A binder at this site on the DUF2255 family protein faces a mixed chemical problem: it must cover aromatic rings and small nonpolar side chains while accommodating the charges and exposed backbone of the neighboring loops. All structures and changes in binding described here come from computation, not experiment.

Target sequence: MEQWTADELRRIDASAELRVASERPDGSLRPATTIWHSALGDALYIRSAHGPENGWFRRALHAGRGRISAGGVEKDVTFELADPSVRAELDRALHQKYDRYGPAPIAAITGGDVLETTLKVTPRAEAKPRG

Starting minibinder, 87 residues: SRRLRLLYEEFKGIAQRVTGGGEKEDLTEEDLRQLEREFAEFVRRNRVSKREALRVGNALFNKYGRNPVYQDALPGAFSFLDRLFAQ

Backbone model:
């Protein structure tokens, strides 16, 4: 199983935004969506603002595979629902990272219905190097 | 206030133009650069402070944050404002 290096996570987490795309059944990528994210420990987490109804979220969860880019790191990944035990700590991490934008955006990605939209994002090995 | 209302309408208008008023499903890299250029020019021309920009952004998010047009644009806009005022 692939893991993020410490350097990758540091660069990803230092970025305020992450672009996420899910795979279609034929392996091509859907268009990317810009979202917010946080590292926690050795893992990367994302959430669907305002709840589970966003199309990018439904497609990412259904496909289980896709690609992210943030902080100069671009990688093929898997998506899976995170262990519920991380939800509260992730709320605190997201507050630390994004409170500076004011109360409206942070409220959309913490607490309530969004807790269940927490996805763990894990790197996959690429089929061949980009040239 | 009168100034915050005017700023609100301008930021909303910029976002609507780039997202095609909700008709555009996907933003290209060029769309994002155009949004950033227009926001930066508007901020410079009108001497918008970081505090003003954040207040307007929060007001737009409260009103339109569940609207797909604005939901797709707002995370990038907040991140851009953070970068714009960091210098």
């Amino acid at each position: 199983m692939e893991q993020w290096t410490a350097d990758e996570l540091r660069r990803i987490d230092a970025s305020a935004e992450l672009r996420v795309a899910s795979e279609r059944p034929d392996g091509s990528l859907r268009p990317a969506t810009t979202i917010w994210h946080s590292a926690l420990g050795d893992a990367l987490y994302i959430r669907s603002a305002h709840g589970p109804e966003n199309g990018w979220f439904r497609r990412a969860l259904h496909a289980g595979r896709g690609r992210i880019s943030a902080g100069g790191v671009e990688k093929d990944v898997t998506f899976e629902l995170a262990d519920p035990s991380v939800r509260a700590e992730l709320d605190r991490a997201l507050h630390q990272k994004y409170d500076r934008y004011g109360p409206a955006p942070i409220a959309a990605i913490t607490g309530g219905d969004v807790l269940e939209t927490t996805l763990k994002v894990t790197p996959r090995a690429e089929a061949k190097p980009r040239g | 206030s009168r100034r915050l209302r005017l700023l609100y309408e301008e930021f909303k208008g910029i976002a609507q133009r780039v997202t095609g008023g909700g008709e555009k499903e996907d933003l290209t890299e060029e769309d994002l650069r155009q949004l950033e250029r227009e926001f930066a020019e508007f901020v410079r021309r009108n001497r918008v402070s970081k505090r003003e920009a954040l207040r307007v952004g929060n007001a737009l998010f409260n009103k339109y944050g569940r609207n797909p047009v604005y939901q797709d644009a707002l995370p990038g806009a907040f991140s851009f404002l953070d970068r714009l005022f960091a210098q």

Each round makes replacements in the reference, meaning the best binder so far, and compares the variant with it.

Q: Determine whether predicted binding rises after D82W.

A: No, it falls sharply. In binder helix 4, Asp82 forms a salt bridge with target Arg100 and rests against target Tyr101. Tryptophan removes the charge and adds bulk, either of which could explain why the variant has no reliable bound arrangement.

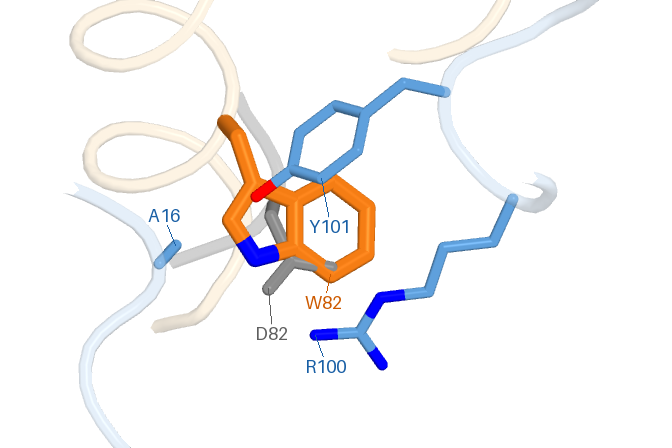
D82W near target Ala16, Arg100 and Tyr101, with the old side chain gray, the new one orange and target residues blue. Here and below, any dashes link polar atoms that lie close in one sampled model; the text counts only contacts that most of the models share.

Q: Claim: the F61D+R66S+D82M variant and the reference are predicted to bind about equally. True or false?

A: False; the variant is predicted to bind far worse. The binder's Phe61, in helix 3, lies against target His50, Ala104, Pro105 and Ala108, while its loop residue Arg66 hydrogen-bonds to the His50 backbone. Both side chains go, along with the Asp82 charge, and the binder cannot be placed with confidence. No single replacement can be blamed.

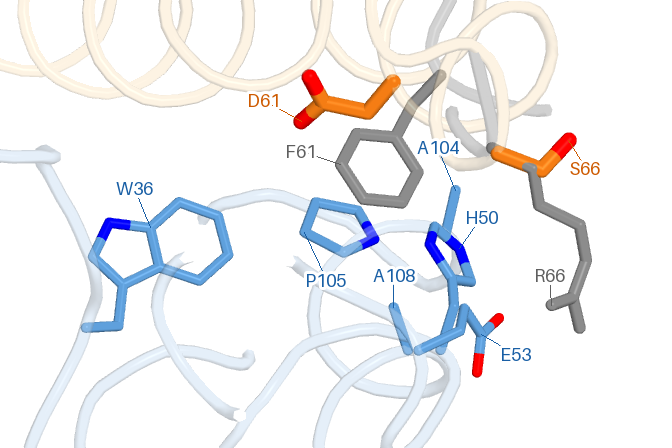
F61D and R66S, overlaid on the reference pose, near target Trp36, His50, Ala104 and Pro105.

Q: Answer with up, down, or flat: how does G65Y+Q71L+D82Y affect modelled binding?

A: Down, by a lot. In the reference, the backbone of binder loop residue Gly65 hydrogen-bonds to target His50, and Gln71 in binder helix 4 bonds to target His50 and Asn54. The variant finds no convincing position. Losing the polar groups of Gln71 and Asp82 may contribute, but the three effects cannot be separated.

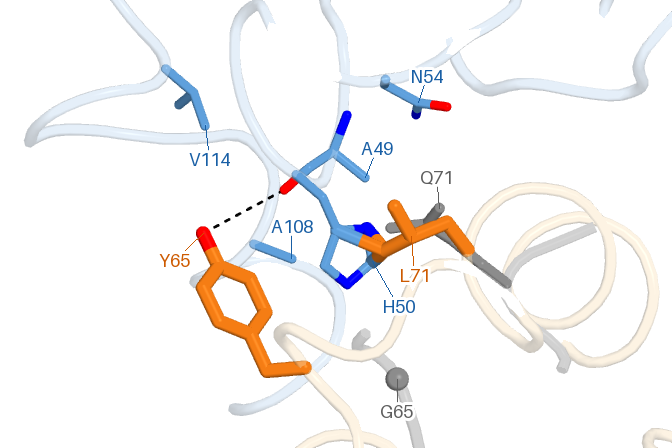
G65Y and Q71L near target Ala49, His50 and Asn54.

Q: Determine whether computed binding rises after N62F.

A: No, it falls. Asn62 in binder helix 3 only grazes target Ala104, and phenylalanine does no more. Elsewhere, binder Asp26 loses touch with target Pro31, and binder Pro75 with target Thr34, so the ring may shift the fit without adding useful packing.

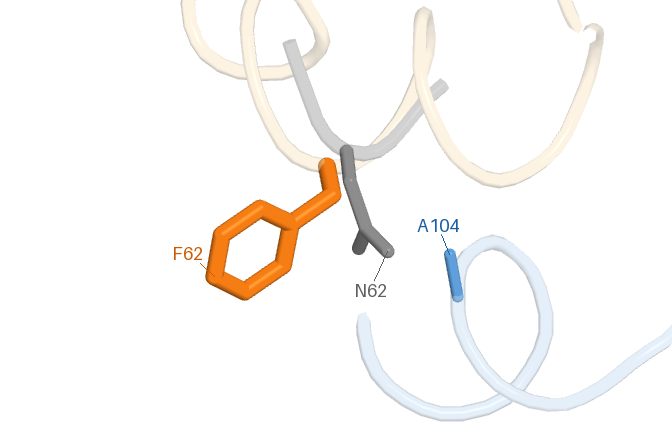
N62F beside target Ala104.

Q: Claim: F78S leaves predicted binding about where it is. True or false?

A: False; predicted binding is far weaker. Phe78 in binder helix 4 nestles against target Trp36, Tyr101 and Pro105. Serine is probably too small and polar to cover these rings, and no dependable complex emerges.

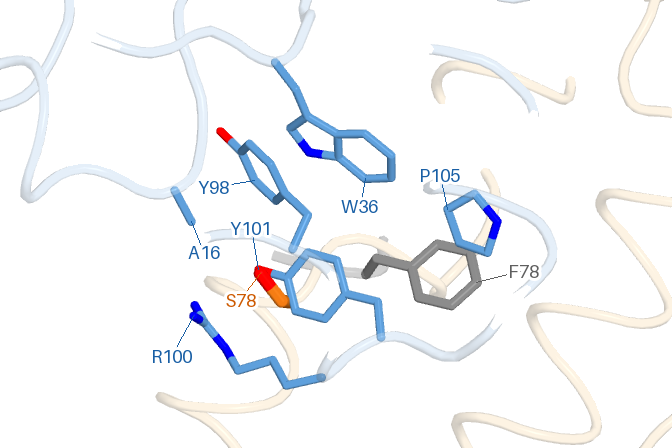
F78S, overlaid on the reference pose, near target Trp36, Tyr101 and Pro105.

Q: Up, down, or flat: how does R66K affect expected binding?

A: Flat. Lysine keeps the binder loop against target His50 but gives up arginine's hydrogen bond to that residue's backbone. Other contacts come and go, including a new bond from the binder's Pro75 backbone to target Trp36. The lost bond appears dispensable or compensated, and the reference stands.

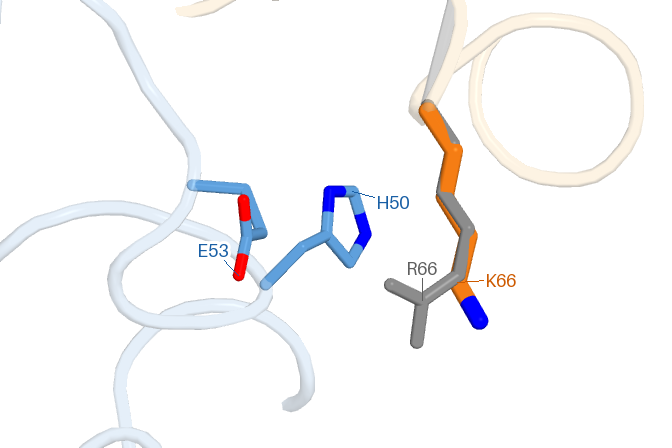
R66K near target His50 and Glu53.

Q: Determine whether predicted binding rises after N62L.

A: No, it stays flat. Like asparagine, leucine merely brushes target Ala104. Binder Asp26 again leaves target Pro31, suggesting that this loss alone does not explain the N62F result. Neither hydrophobic replacement at this position is kept.

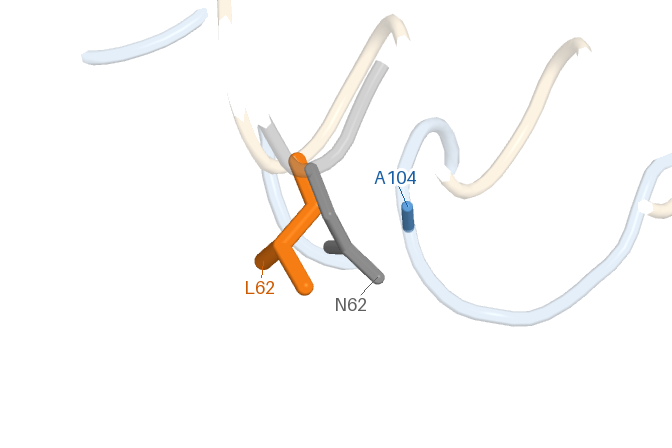
N62L beside target Ala104.

Q: Claim: the D82L variant and the reference have about equal computed affinity. True or false?

A: False; the variant's computed affinity is far lower. Leucine is fairly close to aspartate in shape but cannot pair with target Arg100, and the binder's placement becomes uncertain. This points toward lost charge, more than bulk, as the trouble.

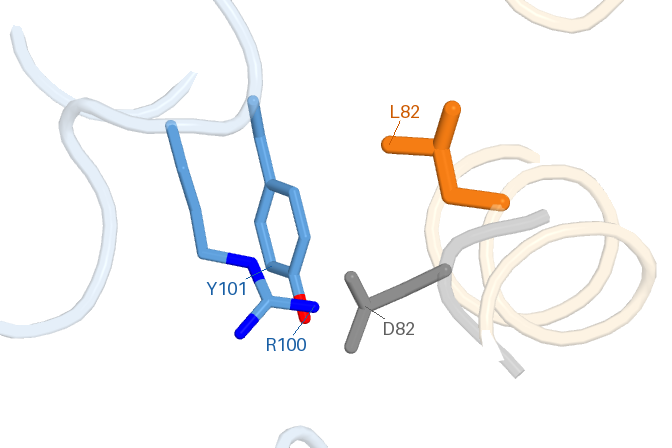
D82L near target Arg100 and Tyr101.

Q: Answer with up, down, or flat: how does L74F affect predicted binding?

A: Up, by a lot, and this variant becomes the reference. Leu74 in binder helix 4 has no steady contact with the target, whereas phenylalanine just reaches target Trp36. Meanwhile, binder Gly65 and Gln71 lose hydrogen bonds to target His50. These contacts do not explain the gain; the ring might instead steady the binder's own fold.

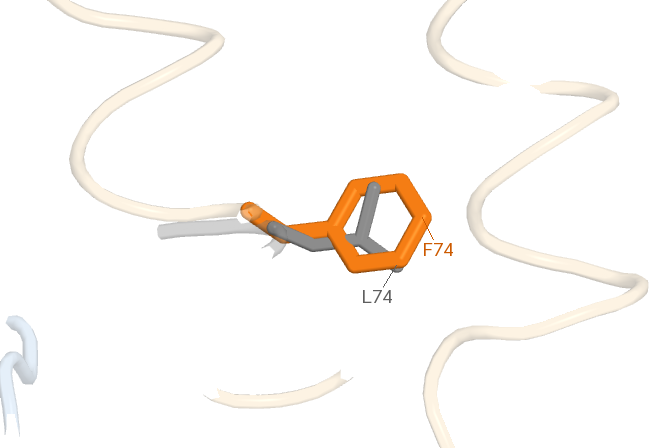
L74F, with no target residue close enough to be drawn.

Q: Determine whether modelled binding rises after N58L.

A: No, it falls steeply. Asn58 in binder helix 3 hydrogen-bonds to the backbone of target Tyr101 and Ala104 and sits against target Gly102. Leucine has a similar size but no amide to satisfy that backbone, a likely reason the variant lacks a trustworthy pose.

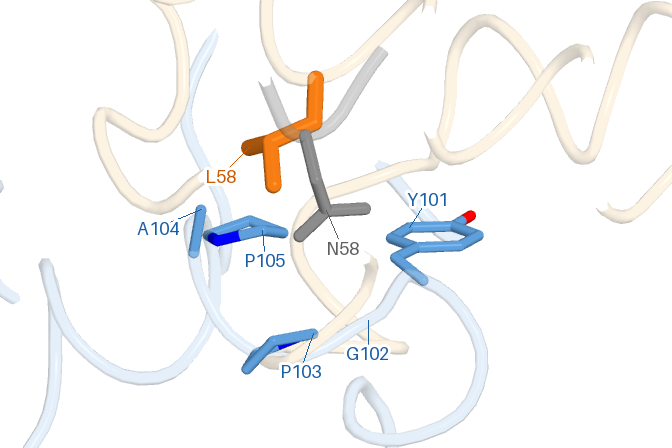
N58L, overlaid on the reference pose, near target Tyr101, Gly102 and Ala104.

Q: Claim: the D82G variant is expected to bind about as well as the reference. True or false?

A: False; it is expected to bind far worse. In this reference, binder Asp82 both pairs with target Arg100 and hydrogen-bonds to target Tyr101. Glycine has no side chain to do either, and no clear binding mode remains. Large, medium and tiny replacements all fare badly, which suggests that the carboxylate itself matters.

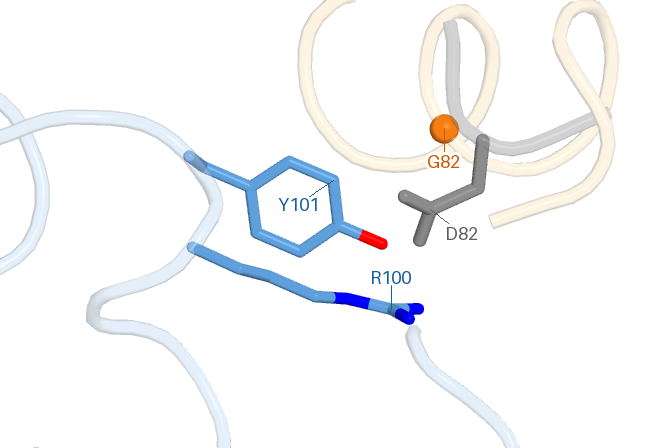
D82G near target Arg100 and Tyr101.

Q: Up, down, or flat: how does F61W affect computed binding?

A: Down, sharply. Tryptophan retains the packing of binder Phe61 against target Ala104, Pro105 and Ala108, and adds hydrogen bonds to target His50 and the Ala104 backbone. However, it loses the packing against target Trp36 and His50 seen in the reference. The new bonds apparently cannot offset a poorer fit of the larger ring.

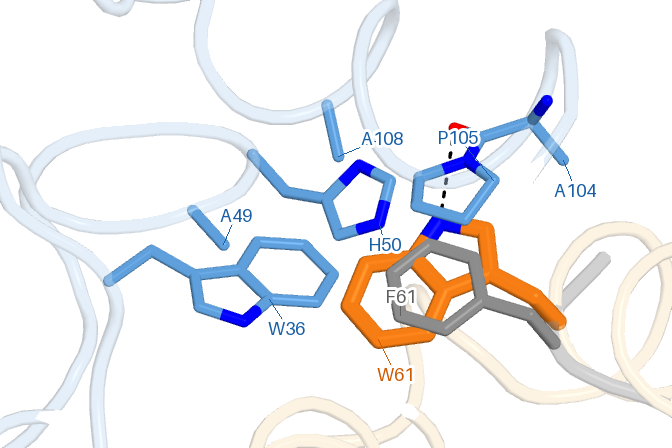
F61W among target Trp36, His50, Ala104, Pro105 and Ala108.

Q: Determine whether predicted binding rises after P75L.

A: Yes, it rises greatly, and P75L joins L74F in the reference. Pro75 in binder helix 4 contacts target Thr34, Ile35 and Trp36; leucine keeps the last two. Elsewhere, binder Glu29 gains a salt bridge with target Arg19, binder Gln71 bonds to the backbone of target Ala49, and binder Asp26 returns to target Pro31. Removing proline may let the helix settle into a better position.

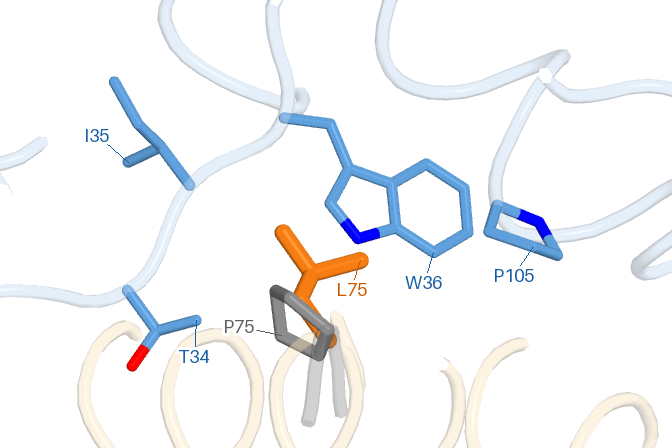
P75L near target Thr34, Ile35 and Trp36.

Q: Claim: the R83H variant and the reference are predicted to bind about equally. True or false?

A: True, about equally. Arg83 in binder helix 4 forms a salt bridge with target Glu17, while histidine makes no lasting contact. Unlike the bridge to target Arg100, this one seems to contribute little. The reference keeps arginine.

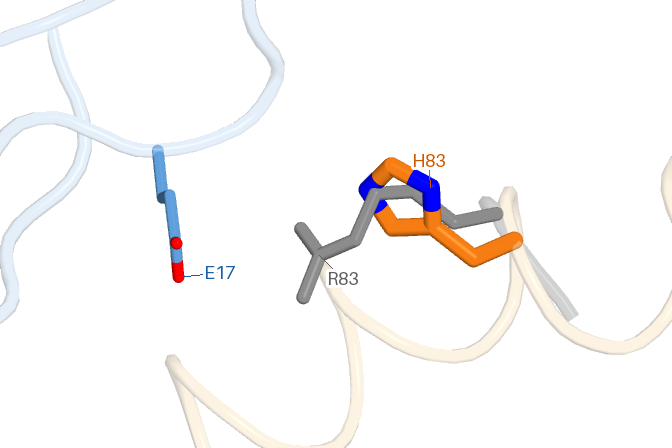
R83H near target Glu17.

Q: Answer with up, down, or flat: how does E29D+L32R+L75V affect modelled binding?

A: Flat, so the reference stays. In binder helix 2, Asp29 preserves the salt bridge to target Arg19. Binder Arg32 lies against Arg19 as leucine does and adds hydrogen bonds to target Thr34 and the backbone of target Ala32, but brings two positive charges together. Binder Val75 keeps leucine's contacts and adds target Thr34. The binder's Asp72 and Arg83 lose their salt bridges, so gains and losses may cancel.

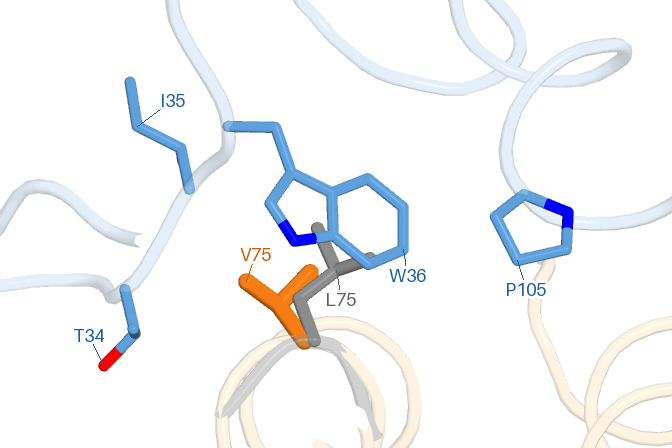
L75V near target Thr34, Ile35 and Trp36.

Q: Determine whether predicted binding rises after L32R+G76H+S79V.

A: Yes, it rises, and all three replacements are kept. Binder Arg32 makes the same contacts as in the previous round. In binder helix 4, His76 hydrogen-bonds to target Glu17, which glycine scarcely reaches. Binder Val79 trades serine's hydrogen bond to target Trp36 for packing across target Ala16, Glu17 and Trp36. The binder again loses its Asp72 and Arg83 salt bridges, along with the Asp82 hydrogen bond to target Tyr101. Fuller coverage may outweigh these losses, though no replacement is tested alone.

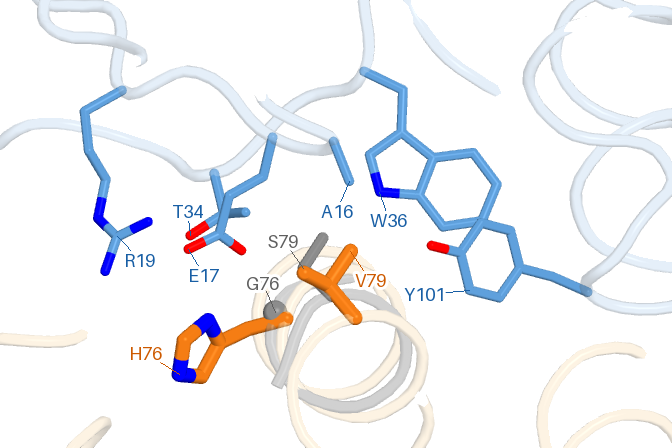
S79V and G76H near target Ala16, Glu17 and Trp36.

The best design overall carries L32R+L74F+P75L+G76H+S79V and is predicted to bind far better than the start, with a confidently modelled interface.

Its sequence: SRRLRLLYEEFKGIAQRVTGGGEKEDLTEEDRRQLEREFAEFVRRNRVSKREALRVGNALFNKYGRNPVYQDAFLHAFVFLDRLFAQ

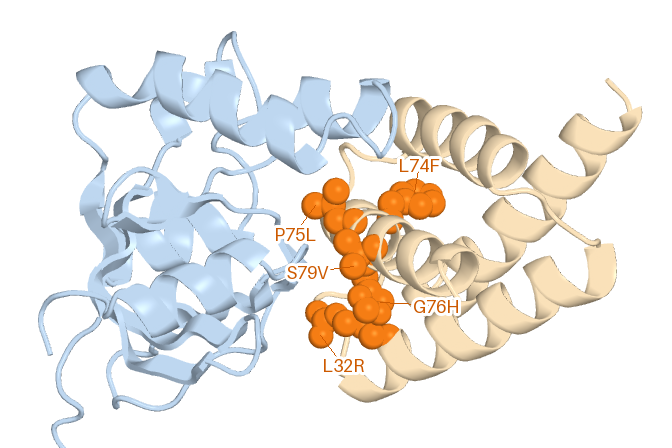
The whole final complex, with the target pale blue, the binder pale orange and side chains that differ from the start as orange spheres.

The predictions favor a binder built on four anchors: a carboxylate at position 82 for target Arg100, an amide at 58 for the backbone of target Tyr101 and Ala104, and phenylalanines at 61 and 78 for the nonpolar surface around target Pro105. They also favor phenylalanine at binder position 74, for unclear reasons, and leucine over proline at 75, beside target Trp36. The binder's Arg32, His76 and Val79 are supported only as a set, while its positions 66 and 83 tolerate lysine and histidine, respectively.

In the binder, the predictions argue against removing the charge at 82, swapping the amide at 58 for a hydrophobic group, making 78 small and polar, enlarging the ring at 61, or placing phenylalanine at 62.